User: What surface does this antibody Fv cover on its target, a DUF4351 domain-containing protein from Clostridium?

Target: MTKTLFDPEVEKRGIEKGIAEGKAELLIKLLLKKFKNLPADYKDKIMNLPINAIDRIGMDIFDIDSVEELEEYFKFSE

Starting binder: VH: QITLKESGPTLVKPTQTLTLTCTFSGFLLSDSKDGTSWIRQPPGKALEWLASINLQDLKYYNPSLKSRLTVTKDTSKNQVVLTMTNMDPVDTATYYCAREDRFAFKYWGQGTLVTVSS VL: DIQMTQSPSSLSTSVGDRVTITCRASQDIINFLAWYQQKPGKAPKLLIYDATNLQSGVASRFSGSGSGTDFTFTISSLQPEDVATYFCQQYGKRRLTFGQGTKLEIK

Reply: It covers a mostly helical, largely acidic patch toward the target's C-terminus. Every structure and binding outcome here is computed, not measured. Binder residues carry H: or L: for the heavy or light chain, target residues have no prefix, and numbering is sequential along each chain. Each variant is compared with the parent sequence, the best design so far.

User: Would L:Phe32Tyr with L:Gly92Gln strengthen the binder's grip?

Reply: No, the predicted grip weakens. In the parent, L:Phe32 rests against Asn52 and Arg56, while L:Gly92 grazes Arg56, Met59 and Asp60. The variant has no reliable pose, so contacts cannot explain the loss.

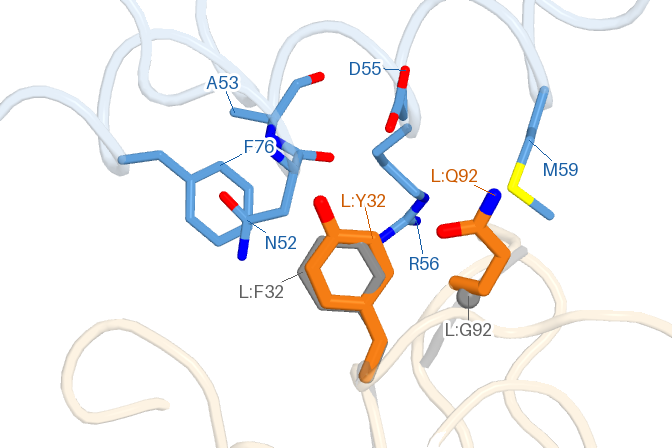
L:Phe32Tyr and L:Gly92Gln overlaid on the parent pose, with old side chains gray, new ones orange and target residues, including Asn52, Arg56 and Met59, blue. Dashes in these pictures mark polar contacts in a single prediction; the text goes by what most predictions agree on, which may be fewer bonds.

User: How does pairing H:Tyr60Arg with L:Gly92Gln change affinity?

Reply: It probably lowers it, by the prediction. H:Tyr60 lies against Glu69 and hydrogen-bonds to Glu72, and the variant cannot be placed confidently. L:Gly92Gln is a suspect in both losses, but is not tested alone.

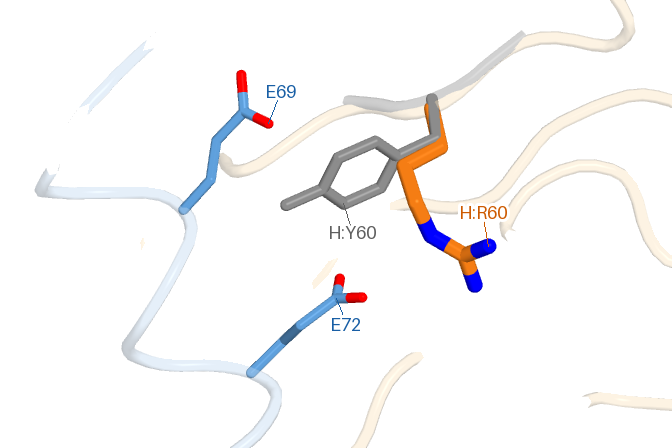
H:Tyr60Arg overlaid on the parent pose near Glu69 and Glu72.

User: Does the variant with H:Gly35Ile and L:Ile30Trp bind less well than the parent?

Reply: Yes, it is predicted to bind less well. H:Gly35 skims Lys75, and L:Ile30 sits against Asp55 and Met59. Both swaps add bulk, but without a dependable pose, crowding is only a guess.

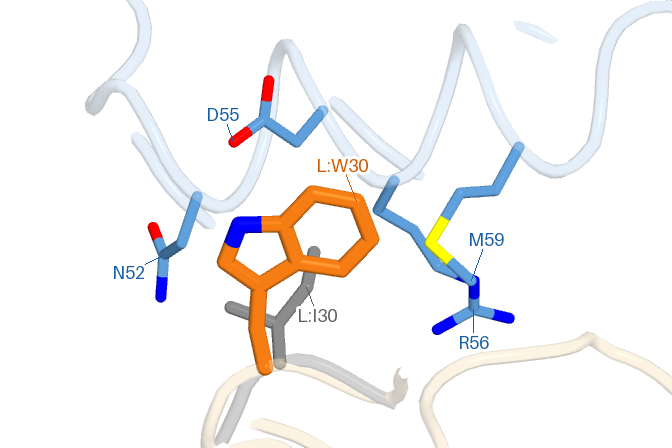
L:Ile30Trp overlaid on the parent pose near Asp55 and Met59.

User: Is the variant with H:Leu58Lys and L:Arg94Lys going to bind worse?

Reply: No, it is predicted to bind far better, and becomes the parent sequence. In CDR-H2, H:Leu58 simply leans on Glu69, whereas lysine forms salt bridges with Asp65 and Glu69 and hydrogen-bonds to the Asp63 backbone. In CDR-L3, L:Arg94 holds that backbone and Glu69 before the swap; L:Lys94 instead bridges Asp60 and Glu72, despite the like charge of Arg56 nearby. Pairing more acidic groups plausibly explains the gain, though neither swap is isolated.

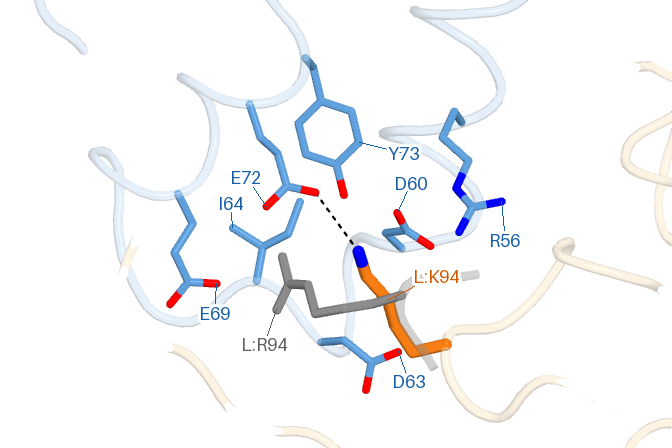
L:Arg94Lys among Arg56, Asp60, Asp63, Glu69 and Glu72.

User: Would H:Lys33Val strengthen the grip?

Reply: No, the modelled grip weakens. This CDR-H1 lysine forms a salt bridge with Glu71 and touches Lys75. With valine, the binder sits differently, bringing that position against Asn52, Ala53, Tyr73 and Phe76. The charge may help anchor the parent's orientation.

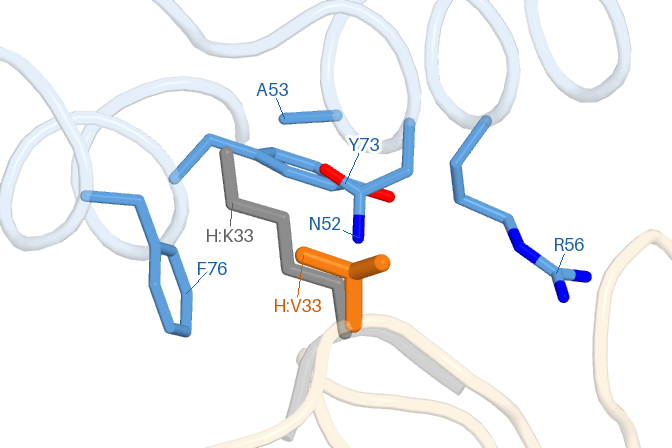
H:Lys33Val near Asn52, Tyr73 and Phe76, with the parent overlaid on the new pose.

User: How does H:Lys33Val together with H:Leu55Phe change affinity?

Reply: It is expected to lower it. The pose again differs, and valine lacks the Glu71 bridge. H:Leu55 contacts Glu71 and Glu72, while phenylalanine meets Glu72, Tyr73 and Phe76. That aromatic packing apparently does not make up for the lysine.

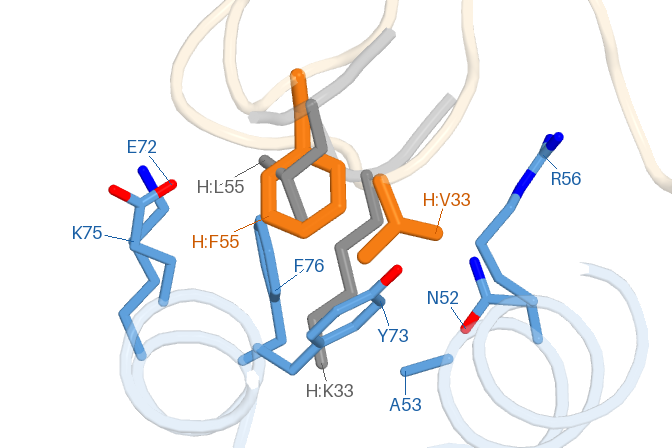
H:Lys33Val and H:Leu55Phe near Asn52, Glu72, Tyr73 and Phe76, with the parent overlaid on the new pose.

User: Does the variant with H:Phe103Tyr and L:Phe32Val bind less well?

Reply: Yes, far less well in the prediction. H:Phe103, in CDR-H3, nestles against Arg56, Tyr73 and Phe76, and L:Phe32 covers Asn52, Asp55, Arg56 and Met59. Adding a hydroxyl to one ring and removing the other may spoil this packing, but no trustworthy pose shows how.

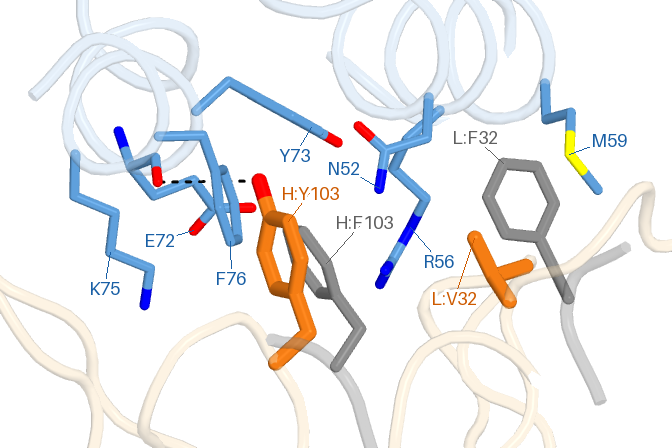
H:Phe103Tyr and L:Phe32Val with Arg56, Met59, Tyr73 and Phe76.

User: Is the variant with H:Asp34Gln and H:Gln56Arg going to bind worse?

Reply: Yes, computed binding is worse. The salt bridge from H:Asp34 to Lys75 becomes a simple contact. H:Arg56 still touches Glu68 but lacks glutamine's hydrogen bond to its backbone. Extra positive charge alone seems insufficient, even on an acidic surface.

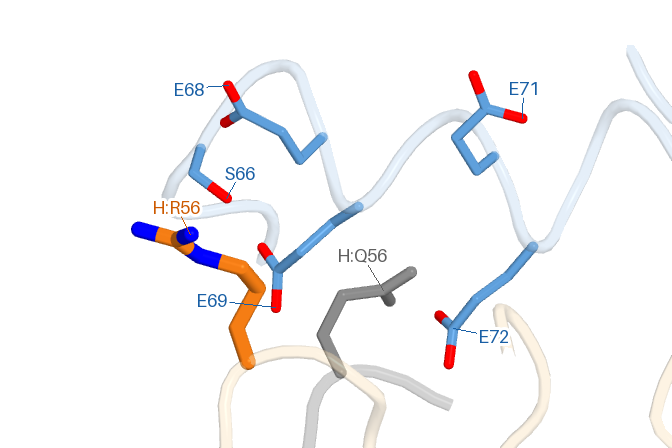
H:Gln56Arg beside Glu68 and Glu69.

User: Would L:Lys93Ser strengthen the grip?

Reply: Yes, it strengthens predicted binding, and the swap is carried forward. Either residue only brushes Arg56, but nearby L:Arg95 gains a salt bridge with Asp63, while H:Gln56 loses its bond to the Glu68 backbone. Removing a positive charge near Arg56 may ease repulsion and let the loop settle.

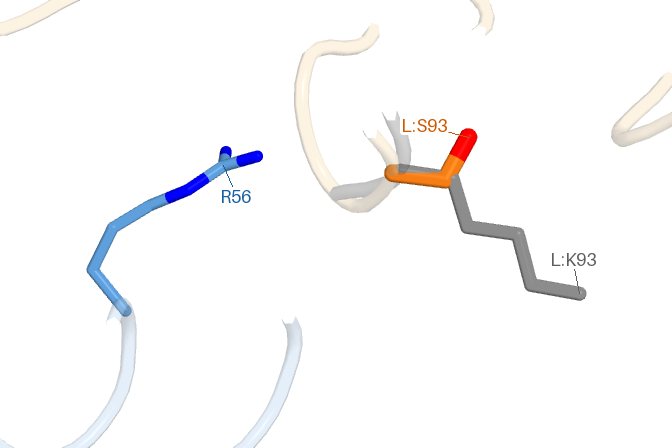
L:Lys93Ser beside Arg56.

User: How do H:Lys58Glu and L:Ser93Arg change affinity?

Reply: They are predicted to lower it sharply. No reliable pose emerges, but the parent suggests two charge conflicts: glutamate replaces the lysine paired with Asp65 and Glu69, and arginine puts a positive charge back near Arg56.

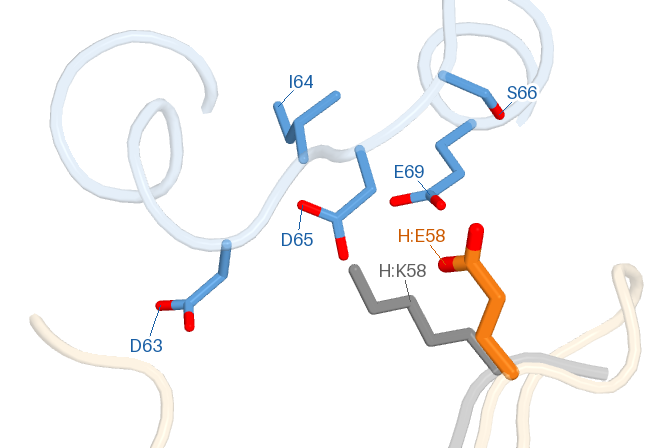
H:Lys58Glu overlaid on the parent pose near Asp63, Asp65 and Glu69.

User: Does the variant with L:Ile30Tyr and L:Lys94Arg bind less well?

Reply: Yes, it is modelled to bind far less well. L:Tyr30 keeps isoleucine's contact with Met59 but loses Asp55. L:Arg94 retains the bridges to Asp60 and Glu72 and adds a hydrogen bond to Tyr73, while L:Arg95 loses its Asp63 bridge. Either swap could be responsible.

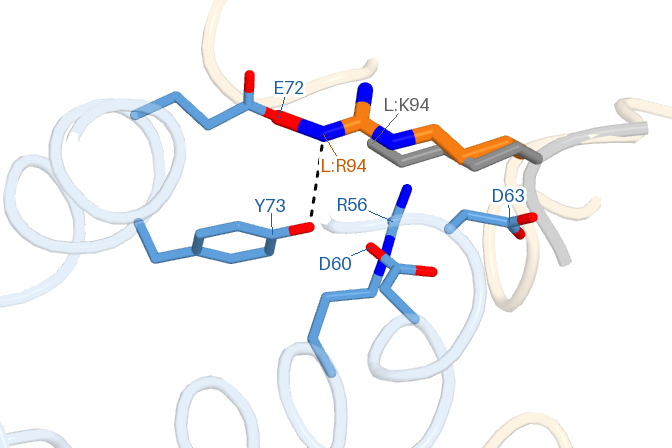
L:Lys94Arg among Asp60, Glu72 and Tyr73.

User: Is the variant with H:Tyr60Trp and L:Gly92Ala going to bind worse?

Reply: Yes, worse by the prediction. Both positions make only glancing contact before and after. Elsewhere, H:Leu55 leaves Glu71, L:Lys94 loses its packing against Asp60, and the bridge from L:Arg95 to Asp63 disappears. The larger side chains may nudge their neighbours.

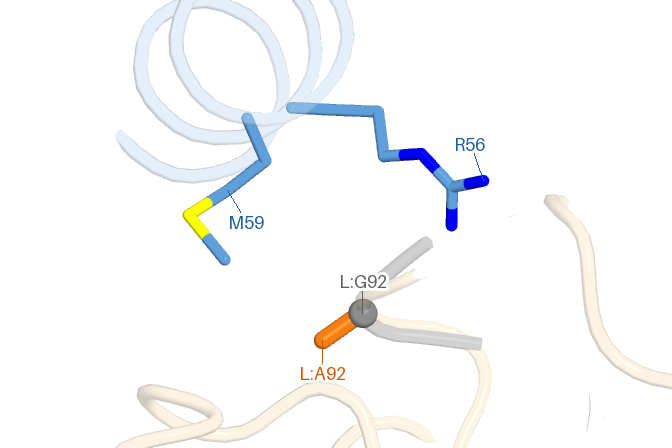
L:Gly92Ala beside Arg56 and Met59.

User: Would H:Lys58Tyr with L:Lys94Tyr strengthen the grip?

Reply: No, the predicted grip weakens greatly. The two lysines form salt bridges with Asp60, Asp65, Glu69 and Glu72, which neutral tyrosines cannot do. That is the likely cause, although the variant's pose is uncertain.

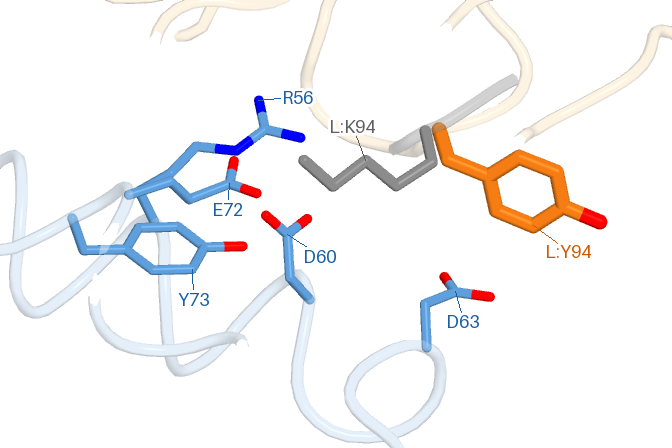
L:Lys94Tyr overlaid on the parent pose near Asp60, Asp63 and Glu72.

User: How do L:Ile29Leu and L:Lys94Arg change affinity?

Reply: They are expected to raise it, and this variant becomes the parent sequence. L:Ile29 grazes Met59, whereas leucine has no consistent target contact. L:Arg94 keeps the Asp60 and Glu72 bridges and hydrogen-bonds to Tyr73. The same arginine swap fares far worse alongside L:Ile30Tyr, so the accompanying CDR-L1 change matters, and the new hydrogen bond cannot simply take the credit.

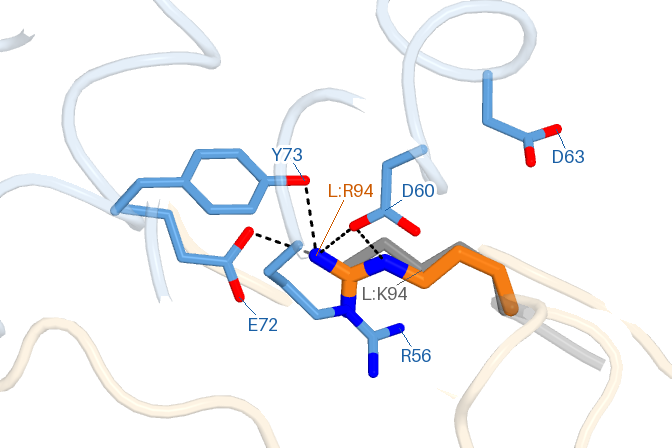
L:Lys94Arg with Arg56, Asp60, Glu72 and Tyr73.

User: Does the L:Arg94Asn variant bind less well than the parent?

Reply: Yes, less well in the model. Asparagine hydrogen-bonds to Arg56, Asp60 and Asp63, but gives up both salt bridges and the Tyr73 bond, and H:Asn54 loses its hold on Glu72. A long, positive side chain appears to be worth the proximity to Arg56.

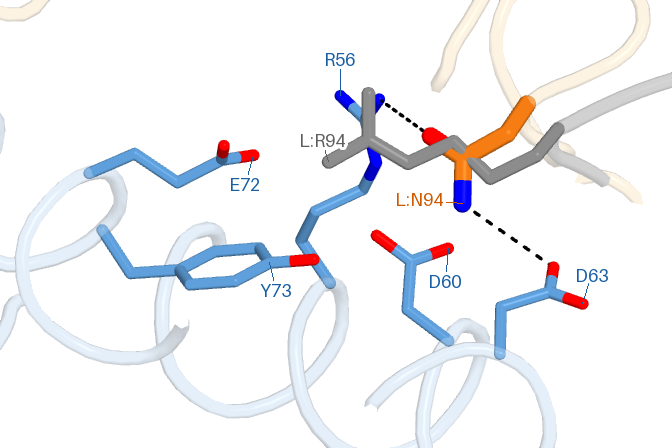
L:Arg94Asn among Arg56, Asp60, Asp63 and Glu72.

User: Is the L:Phe32Tyr variant going to bind worse?

Reply: Yes, predicted binding is far worse. Tyrosine hydrogen-bonds to the Asn52 backbone and stays against Arg56, but loses phenylalanine's packing with Asn52, Asp55 and Met59. Accommodating the hydroxyl probably shifts the ring, costing more than the new bond returns.

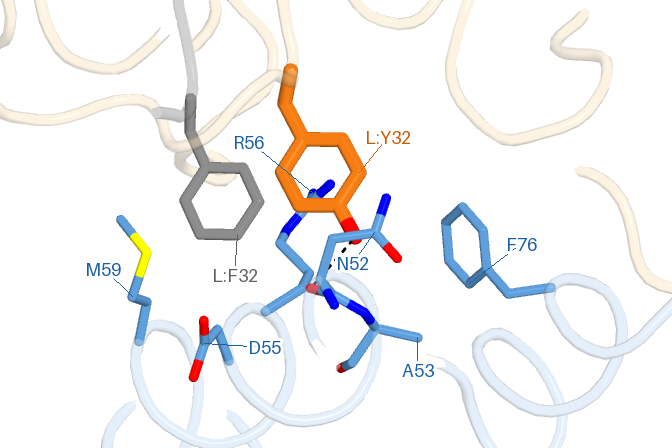
L:Phe32Tyr with Asn52, Asp55, Arg56 and Met59.

User: Would L:Leu29Tyr strengthen the grip?

Reply: No, the computed grip is much weaker. Tyrosine gains only a faint touch on Met59, while L:Asn31 loses its hydrogen bond to Asn52 and L:Phe32 comes away from Met59. This position may shape CDR-L1, with a bulky ring displacing the residues that do bind.

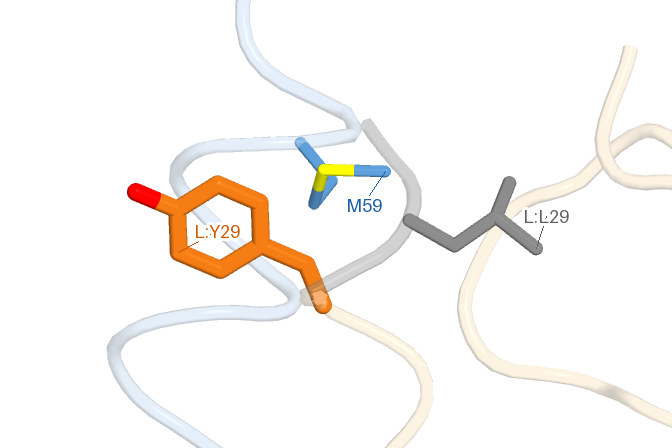
L:Leu29Tyr beside Met59.

User: Which design ranks best overall?

Reply: The one carrying H:Leu58Lys, L:Ile29Leu and L:Lys93Ser, with L:Arg94 as in the start. It has a confidently modelled interface and is predicted to bind far better than the starting binder.

Final binder: VH: QITLKESGPTLVKPTQTLTLTCTFSGFLLSDSKDGTSWIRQPPGKALEWLASINLQDKKYYNPSLKSRLTVTKDTSKNQVVLTMTNMDPVDTATYYCAREDRFAFKYWGQGTLVTVSS VL: DIQMTQSPSSLSTSVGDRVTITCRASQDLINFLAWYQQKPGKAPKLLIYDATNLQSGVASRFSGSGSGTDFTFTISSLQPEDVATYFCQQYGSRRLTFGQGTKLEIK

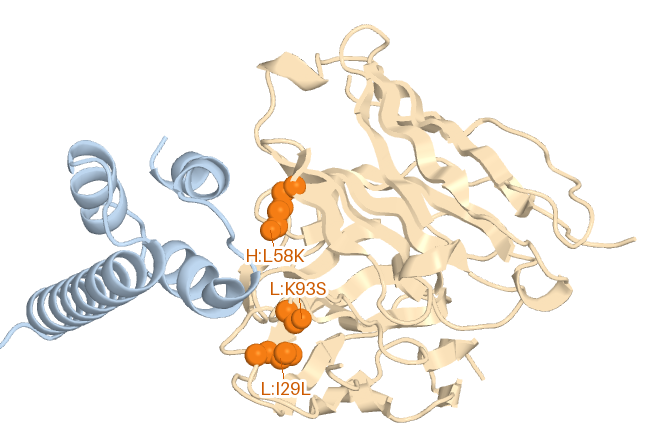
The final complex, with the target pale blue, the binder pale orange and side chains that differ from the start as orange spheres.

User: What does this target want from a binder?

Reply: The predictions favor positive side chains placed where they can pair with acids: H:Lys58 with Asp65 and Glu69, H:Lys33 with Glu71 and Glu78, L:Arg94 (or lysine) with Asp60 and Glu72, and L:Arg95 with Asp63. H:Asp34 supplies the opposite charge for Lys75.

They also favor nonpolar packing, with H:Phe103 against Tyr73 and Phe76, and L:Phe32 and L:Ile30 over Asp55 and Met59. In supporting roles, an aliphatic residue suits L:29 and a small neutral one suits L:93.

The clearest things to avoid, judging from single swaps, are tyrosine at L:29 or L:32, lysine at L:93, and losing the charge at H:33 or L:94. Paired swaps argue less directly against glutamate or tyrosine at H:58, large aromatics at L:30, and added bulk at L:Gly92.